The target is 3-hydroxyanthranilate 3,4-dioxygenase from Burkholderia cenocepacia, an iron-dependent enzyme of tryptophan breakdown. The site combines a proline-rich loop, a largely hydrophobic helix and strands lined with polar side chains.

Target sequence: MLSYGKPFNFQRWIDEHVHLLKPPVGNQQVWQDSDFIVTVVGGPNRRTDYHDDPLEEFFYQLRGNAYLNLWIDGKRERVELKEGDVFLLPPHVRHSPQRPESGSACLVIERQRPEGTVDGFEWYCDACGERVHRVELQLKSIVNDLPPLFDAFYESEEKRRCPRCGVVHPGKQGRTD

The starting design was a 74-residue minibinder: MAKLSKAARERIRRKVAEASDARNGRSEDREEAYAPFGPPDNELDRVAFELADEFKDNPEGMEALYDLMALLQI

Here is the predicted structure of the unmutated complex.
Amino acid sequence: MLSYGKPFNFQRWIDEHVHLLKPPVGNQQVWQDSDFIVTVVGGPNRRTDYHDDPLEEFFYQLRGNAYLNLWIDGKRERVELKEGDVFLLPPHVRHSPQRPESGSACLVIERQRPEGTVDGFEWYCDACGERVHRVELQLKSIVNDLPPLFDAFYESEEKRRCPRCGVVHPGKQGRTD
Amino acid sequence: MAKLSKAARERIRRKVAEASDARNGRSEDREEAYAPFGPPDNELDRVAFELADEFKDNPEGMEALYDLMALLQI
């Protein structure tokens, strides 16, 4: 049984879904209830948090340009995702995707997480690079649990205070370049 | 204060969360009312367009909606 259907033309599928690859929706998952989580992500979008995925993430920048801000060996690094680029992100590498271009499209492939594992979301001090805050959740509760955790961070000067240098993280106004 | 109220922010979050939980039960009910932008594929997409229409003249409401939808795209 071909439970995910027959092959289809991916570029035509993307063309048919371009209206969903922008606000207010932003992305489209290609198949449901599959072990590979295959998503086409559009833009524009920016975020100041860094994601800690316990598994690999695959990127294929199909249209337009984007970039990832990373933390590698305590240093902020920028990885360009130019149109046509592929990239395989190792587990646990902290990443903050930035997708400034309307009309852009990126194929992102992840895996379903093993039971009991968590994803992490973190903020880093723009002044000194120290981790300011971390929250964790199991992915299947993300829609109910993640927004309150982000709101709690953004609304609290105490949570946003860098434990090393004391500079208060500006929340949504954090550095994205 | 001219900001979107806390109650309105919570209502946006609740509607999106409810739509996310229910979307498999509503995929066949996609409405032609979204025709200018194409029909949404699931309940979450439908609610996102519904909220966008509600807040079309409220920039803070639109920002809150978009930030929430983008946040859920990890």
């Amino acid at each position: 049984m071909l439970s995910y259907g027959k092959p289809f033309n991916f570029q035509r599928w993307i063309d048919e879904h371009v209206h969903l690859l922008k606000p207010p929706v932003g992305n489209q998952q290609v198949w449901q209830d599959s072990d590979f989580i295959v998503t086409v992500v559009g833009g524009p979008n920016r975020r100041t948090d860094y994601h800690d995925d316990p598994l690999e993430e695959f990127f294929y920048q199909l249209r337009g340009n984007a970039y990832l801000n990373l933390w590698i060996d305590g240093k902020r690094e920028r990885v360009e995702l130019k149109e046509g680029d592929v990239f395989l992100l190792p587990p646990h590498v902290r990443h903050s995707p930035q997708r400034p271009e309307s009309g852009s499209a990126c194929l992102v492939i992840e895996r379903q997480r093993p039971e009991g594992t968590v994803d992490g979301f973190e903020w880093y001090c723009d002044a000194c690079g120290e981790r300011v805050h971390r929250v964790e959740l199991q992915l299947k509760s993300i829609v109910n649990d993640l927004p309150p955790l982000f709101d709690a961070f953004y609304e609290s000067e105490e949570k946003r205070r860098c434990p090393r240098c004391g500079v208060v993280h500006p929340g949504k106004q954090g550095r994205t370049d | 204060m001219a900001k979107l109220s806390k109650a309105a922010r919570e209502r946006i979050r609740r509607k999106v969360a409810e739509a996310s939980d229910a979307r498999n039960g509503r995929s066949e009910d996609r409405e032609e009312a979204y025709a200018p932008f194409g029909p949404p594929d699931n309940e979450l997409d439908r609610v996102a367009f519904e909220l966008a229409d509600e807040f079309k003249d409220n920039p803070e409401g639109m920002e809150a909606l978009y930030d929430l939808m983008a946040l859920l795209q990890i």

The binder's third and fourth helices gathered around target Pro24 and Val25, its first and fourth lay against target Val143 and Pro147, and its tail reached target His51. All structures and binding effects here are computed, and it would take experiments to confirm them. Each step made several swaps in the best binder so far, called the parent, and was compared with it.

Step 1, Gly38Ser + Asp41Gln + Asp45Asn + Ala70Asp, left the ranking about unchanged. Binder Gln41 settled against target Gln28, and Asn45 kept its hydrogen bond to that residue while trading target Val25 for Leu20. Binder Asp70 formed a salt bridge with target Arg47. However, the binder shifted and its Leu65, Leu71 and Leu72 lost hydrophobic contacts, perhaps cancelling the polar gains.

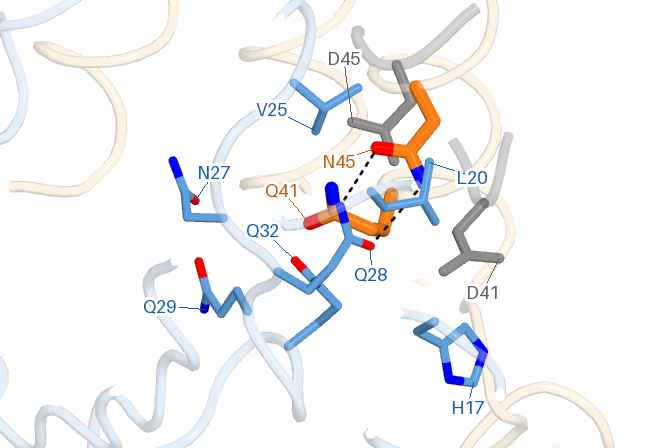
Asp45Asn and Asp41Gln near target Leu20, Val25 and Gln28, with old side chains gray, new ones orange and target residues blue. In every panel, a dashed line is a polar contact in that particular model; the discussion ignores those that don't recur across predictions.

Step 2, Leu68Met + Leu71Val + Gln73Thr, was predicted to impair binding. Binder Met68 still met target Pro147, and Thr73 preserved the hydrogen bond to target Asn27. The shorter Val71 no longer reached target Pro147, so thinner packing on that helix is a plausible cause.

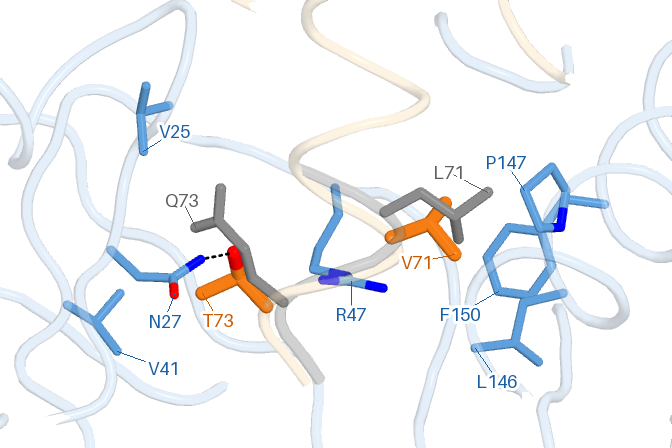
Gln73Thr and Leu71Val with target Asn27, Leu146, Pro147 and Phe150.

Step 3, Phe37Val + Phe49Val + Met69Tyr + Leu72Glu, ranked worse. The binder could not be placed reliably, leaving only the parent's contacts as clues. Binder Phe49 had covered target Leu20, Pro24 and Val25, and Leu72 had rested on target Val143. Shrinking one and charging the other may have spoiled both nonpolar patches.

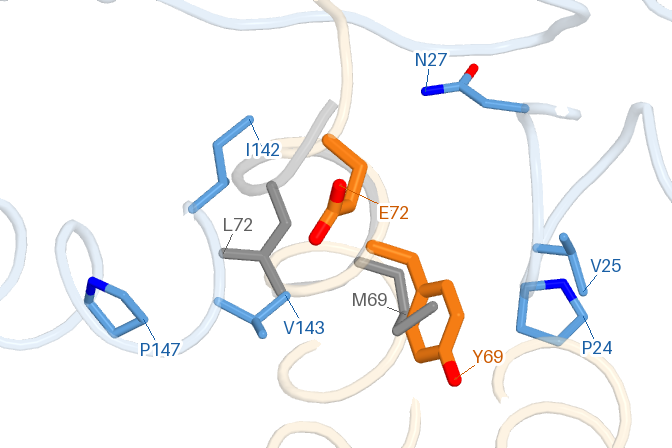
Leu72Glu and Met69Tyr with target Pro24, Val25 and Val143.

Step 4, Leu65Glu + Ile74Tyr, was strongly disfavored by the calculation, and no dependable complex emerged. Binder Leu65 had touched target Pro24, while Ile74 had nestled among target His51, Phe121, Leu139 and Ile142. Glutamate is a poor partner for a proline ring, and tyrosine may have been too bulky for the pocket.

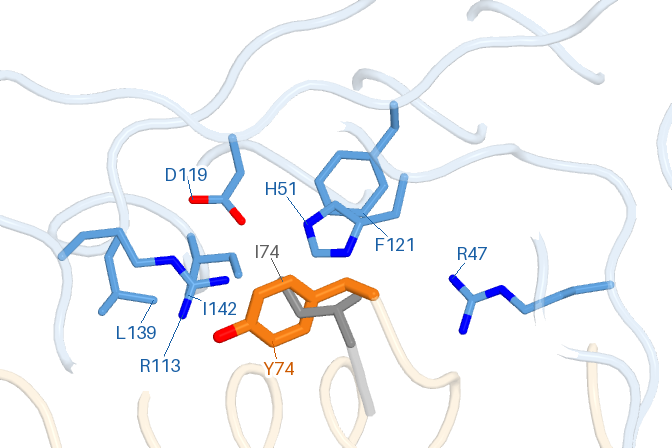
Ile74Tyr with target His51, Phe121, Leu139 and Ile142.

Step 5, Arg26Pro + Tyr66Glu, ranked about level with the parent. Binder Pro26 grazed target Asp33, and Glu66 held on to target Pro23 but not Pro24. As the binder moved, its first helix gained contacts with target Val143 and Asn144 while its tail lost target His51. The starting design remained the parent.

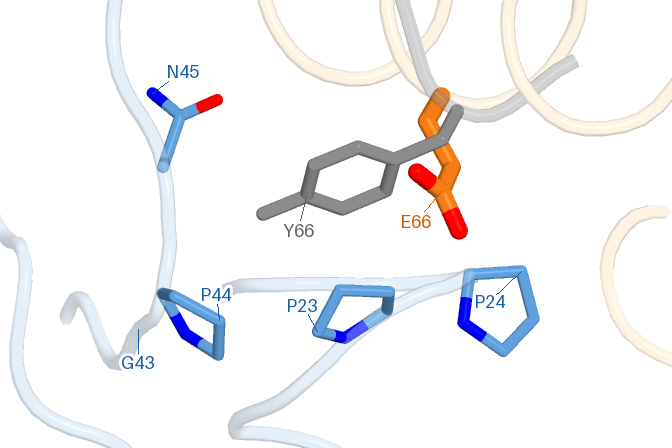
Tyr66Glu beside target Pro23 and Pro24.

Step 6, Ser27Ala + Pro40Ala + Asp45Asn + Tyr66Glu, was predicted to improve binding and became the parent. In a shifted pose, binder Ala40 met target Trp31 and Gln32, where proline had made no lasting contact. Binder Asn45 again moved from target Val25 to Leu20, and Asp41 now hydrogen-bonded to the backbone of target Gln29. The third helix may have seated better, but no single swap can take credit: those at 45 and 66 had both appeared in neutral steps.

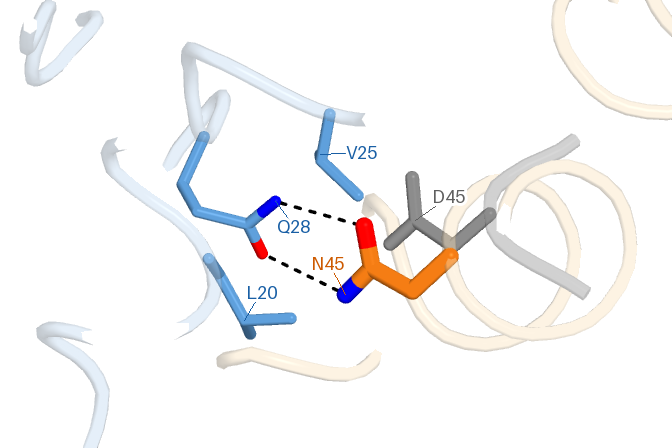
Asp45Asn with target Leu20, Val25 and Gln28.

Step 7, Ala2Ser + Ala64Glu + Ala70Asp, ranked better and was carried forward. Only binder Asp70 sat at the interface, leaning on target Asn45, which alanine had merely brushed. Binder Leu71 also recovered a contact with target Leu146 lost in step 6, though Ala40 gave up its new ones. These mixed changes do not clearly explain the gain.

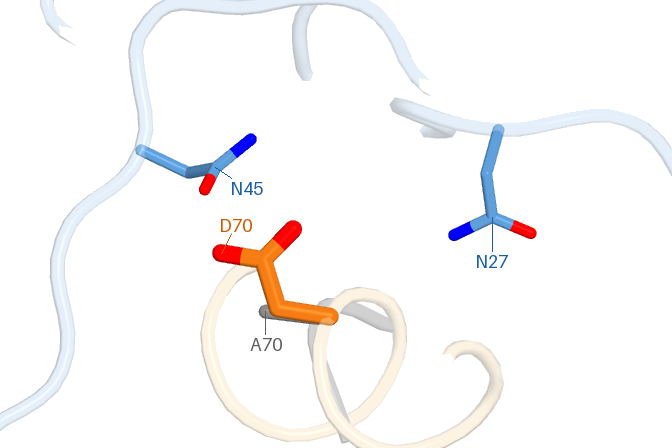
Ala70Asp near target Asn27 and Asn45.

Step 8, Phe37Val + Asp70Ser + Leu71Phe, made little difference to predicted binding and was not kept. Binder Phe71 added target Ile142 to leucine's partners, and the Ser70 backbone bonded to target Arg47. Meanwhile binder Leu68 lost target Val143 and Ile74 lost target His51, suggesting that packing was only redistributed.

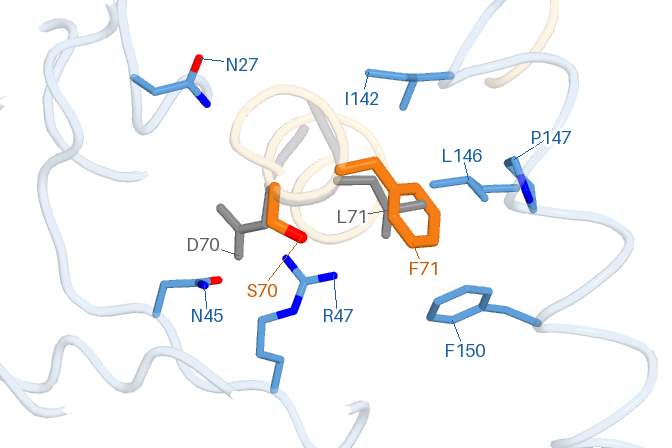
Leu71Phe and Asp70Ser with target Arg47, Ile142, Leu146 and Phe150.

Step 9, Arg26Pro + Phe37Ile, was computed to be roughly neutral, so the parent stayed. Binder Ile37 retained target Trp13 and added His17. Near the new proline, the backbones of binder Ala22 and Gly25 bonded to target Gln32. Lost packing at binder Leu65 and Leu68 may have offset this.

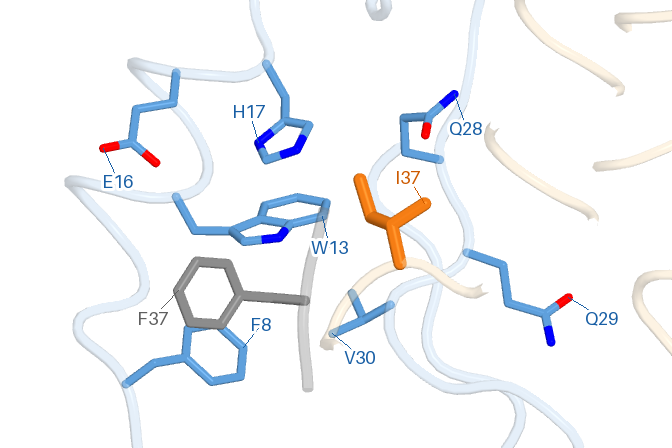
Phe37Ile beside target Trp13 and His17.

Step 10, Arg26Pro + Asp41Gln, made the design far more likely to bind, by the model, and gave a new parent. Binder Asp41 had by now no steady partner, whereas Gln41 lay along target Gln28 and bonded to the backbone of target Gln29. A longer, uncharged side chain plausibly suits this strand. Binder Pro26 hardly met the target but may have stiffened its loop, as the bonds to target Gln32 reappeared. Each swap had featured in a neutral step, so the benefit may depend on their pairing or on the surrounding sequence.

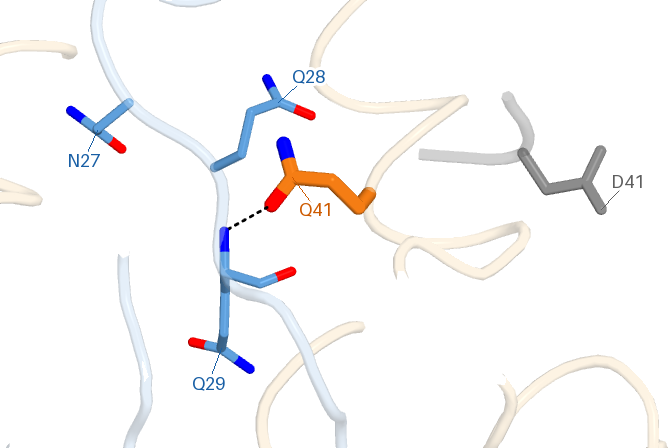
Asp41Gln with target Gln28 and Gln29, the old binder overlaid on the new pose.

Step 11, Ala8Asp + Phe49Leu, ranked about the same and was set aside. Binder position 8 had no lasting target contact either way. Leu49 still covered target Pro24 and Val25 but fell short of Leu20, so a smaller hydrophobic residue seemed tolerable in this setting.

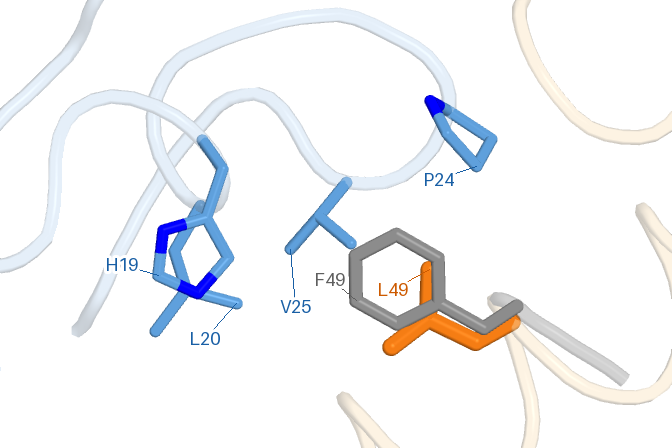
Phe49Leu with target Leu20, Pro24 and Val25.

Step 12, Ala22Arg + Phe37Met, was computed to be unfavorable. Binder Arg22 kept the backbone bond to target Gln32. The parent's Phe37 now sat among target Phe8, Trp13, Gln28 and Val30, and methionine retained all but Phe8. A ring may fill this aromatic corner better, although binder Asp21 also lost its bond to target Asn144.

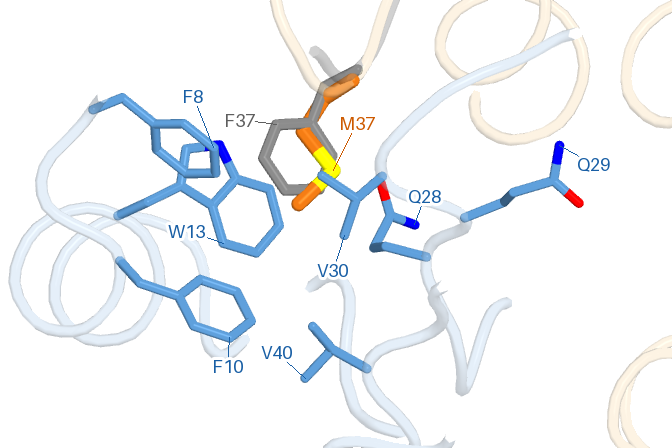
Phe37Met among target Phe8, Trp13, Gln28 and Val30.

Step 13, Asp21Phe + Met69Asn + Gln73Val, ranked far worse. Binder Asp21 had hydrogen-bonded to target Ser141 and Asn144, and Gln73 to target Asn45 and Arg99. Their nonpolar replacements could not make those bonds, which probably mattered more than the bond Asn69 gained to the backbone of target Pro24.

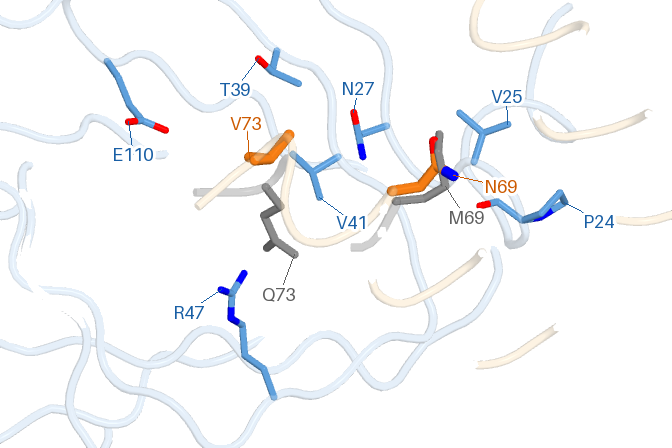
Gln73Val and Met69Asn with target Pro24, Val25, Asn27 and Val41.

Step 14, Glu28Thr + Glu43Gln + Asn45Asp + Phe49Leu, was disfavored by the calculation. Binder positions 28 and 43 had no regular partners, and Asp45 made the same contacts as asparagine. Binder Leu49 lost target Leu20, as in the neutral step 11, and Gln73 lost its bond to target Arg99. The contacts leave the cause uncertain.

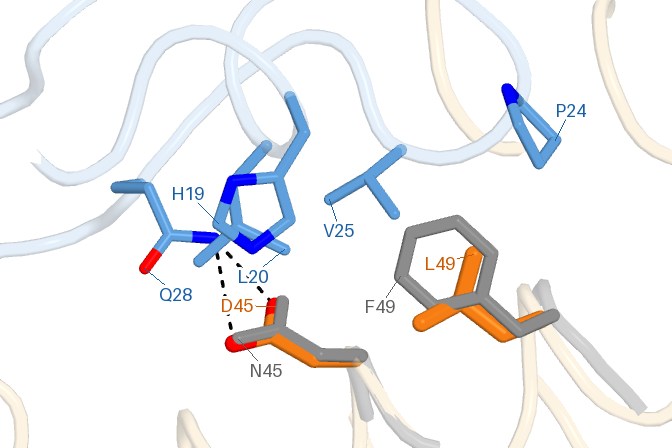
Phe49Leu and Asn45Asp with target Leu20, Pro24 and Gln28.

Step 15, Ala22Tyr + Pro36Ile, was predicted to impair binding severely. Binder Tyr22 lacked alanine's backbone bond to target Gln32. Pro36 had rested on target Phe8 and Trp31, but Ile36 turned up against target Arg113, Leu139 and Ile142. That is a different patch, suggesting a substantial rearrangement.

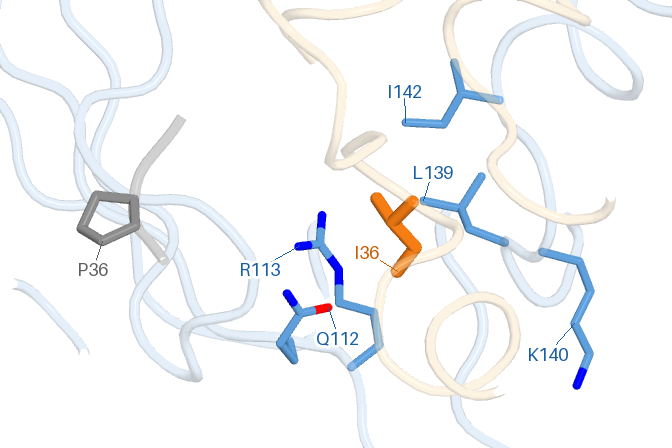
Pro36Ile with target Arg113, Leu139 and Ile142, the old binder overlaid on the new pose.

Step 16, Gly25Arg + Pro26Arg + Phe49Leu + Met69Gln, left the design far less likely to bind, by the model, with no trustworthy placement. The binder's Gly25 backbone had bonded to target Gln32, and Met69 had lain on target Val25. Glycine and proline often set a turn's shape, so replacing both may have disrupted the loop, though the other swaps could have contributed.

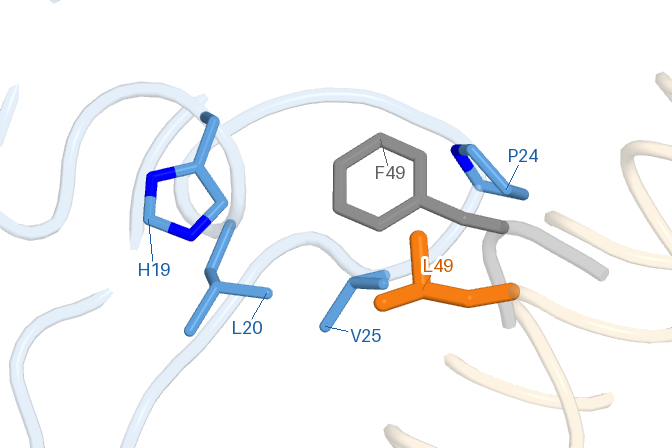
Phe49Leu near target His19, Leu20, Pro24 and Val25.

Step 17, Pro26Tyr + Phe37Ile + Asp67Trp, was computed to be highly unfavorable. Binder Ile37 met target Trp13 and His17, as in step 9, but this parent had more to lose: packing on target Phe8, Gln28 and Val30, and a backbone bond to that valine. Binder Trp67 traded a salt bridge with target Lys172 for packing, and the bonds to target Gln32 vanished. Any of these losses could have counted.

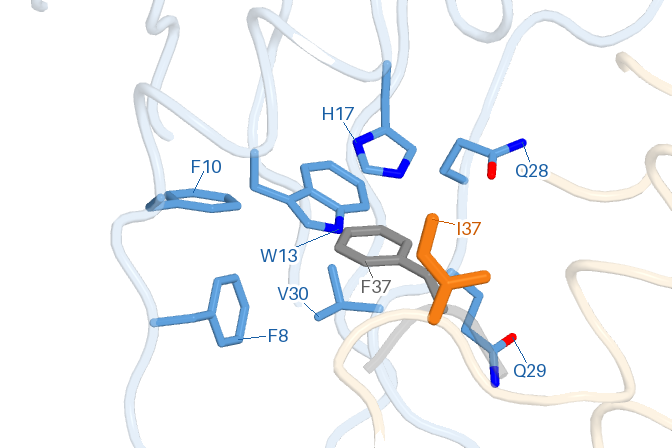
Phe37Ile with target Phe8, Trp13, His17 and Val30.

Step 18, Val16Ser + Ala17Trp + Gln41Thr + Ala48Val, ranked far worse, and its geometry was too uncertain to read. Binder Val16 and Ala17 had both touched target Val143, where serine would offer less nonpolar surface and tryptophan might clash. Thr41 was probably too short to reach the backbone of target Gln29.

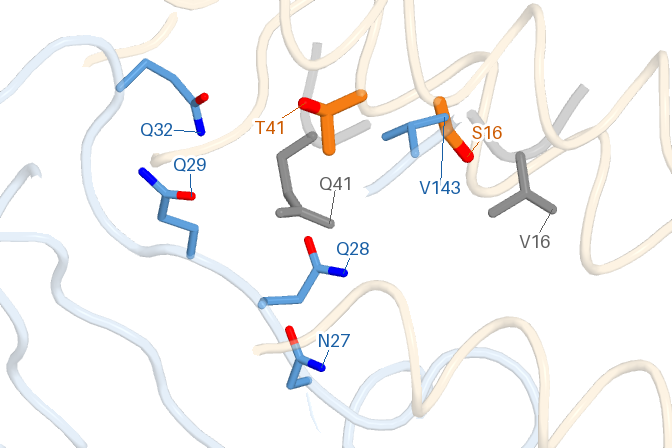
Gln41Thr and Val16Ser with target Gln28, Gln29 and Val143.

The best design came from step 10 and ranked far better than the start. It carried Ala2Ser + Arg26Pro + Ser27Ala + Pro40Ala + Asp41Gln + Asp45Asn + Ala64Glu + Tyr66Glu + Ala70Asp, and its interface was predicted with confidence.

Final sequence: MSKLSKAARERIRRKVAEASDARNGPAEDREEAYAPFGPAQNELNRVAFELADEFKDNPEGMEELEDLMDLLQI

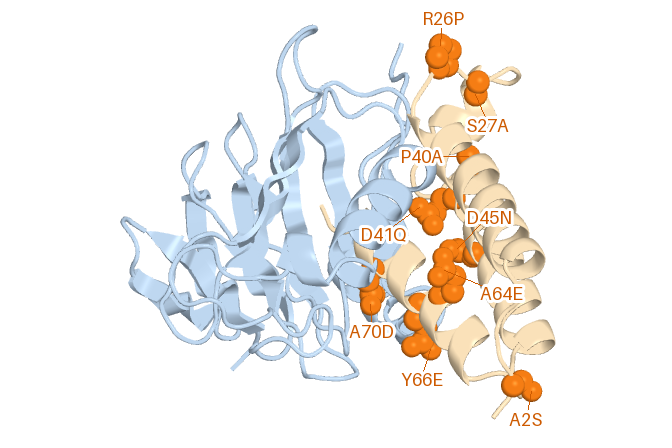
The final complex, with the target pale blue, the binder pale orange and side chains that differ from the start as orange spheres.

Since swaps always came in groups, preferences at single positions are inferences. The predictions favor hydrophobic cover for the target helix around Val143 and Pro147, supplied by binder Val16, a small Ala17 and leucines at 68, 71 and 72. They also favor a sizeable nonpolar residue at binder 49 over target Pro24 and Val25, Pro36 and Phe37 against the target's aromatic corner, and Ile74 beside target His51 and Ile142.

Around that packing, the predictions favor polar partners: binder Gln41 and Asn45 at target Gln28 and Gln29, binder Asp21 at target Ser141 and Asn144, binder Asp67 at target Lys172, and binder Asp70 and Gln73 at target Asn45 and Arg47. The binder's Gly25 and Pro26 appear to suit the loop facing target Gln32. The calculations disfavor combinations that put charge at binder 65 or 72, add bulk at 17, 22 or 74, or replace the hydrogen-bonding side chains at 21, 67 and 73 with hydrophobic ones.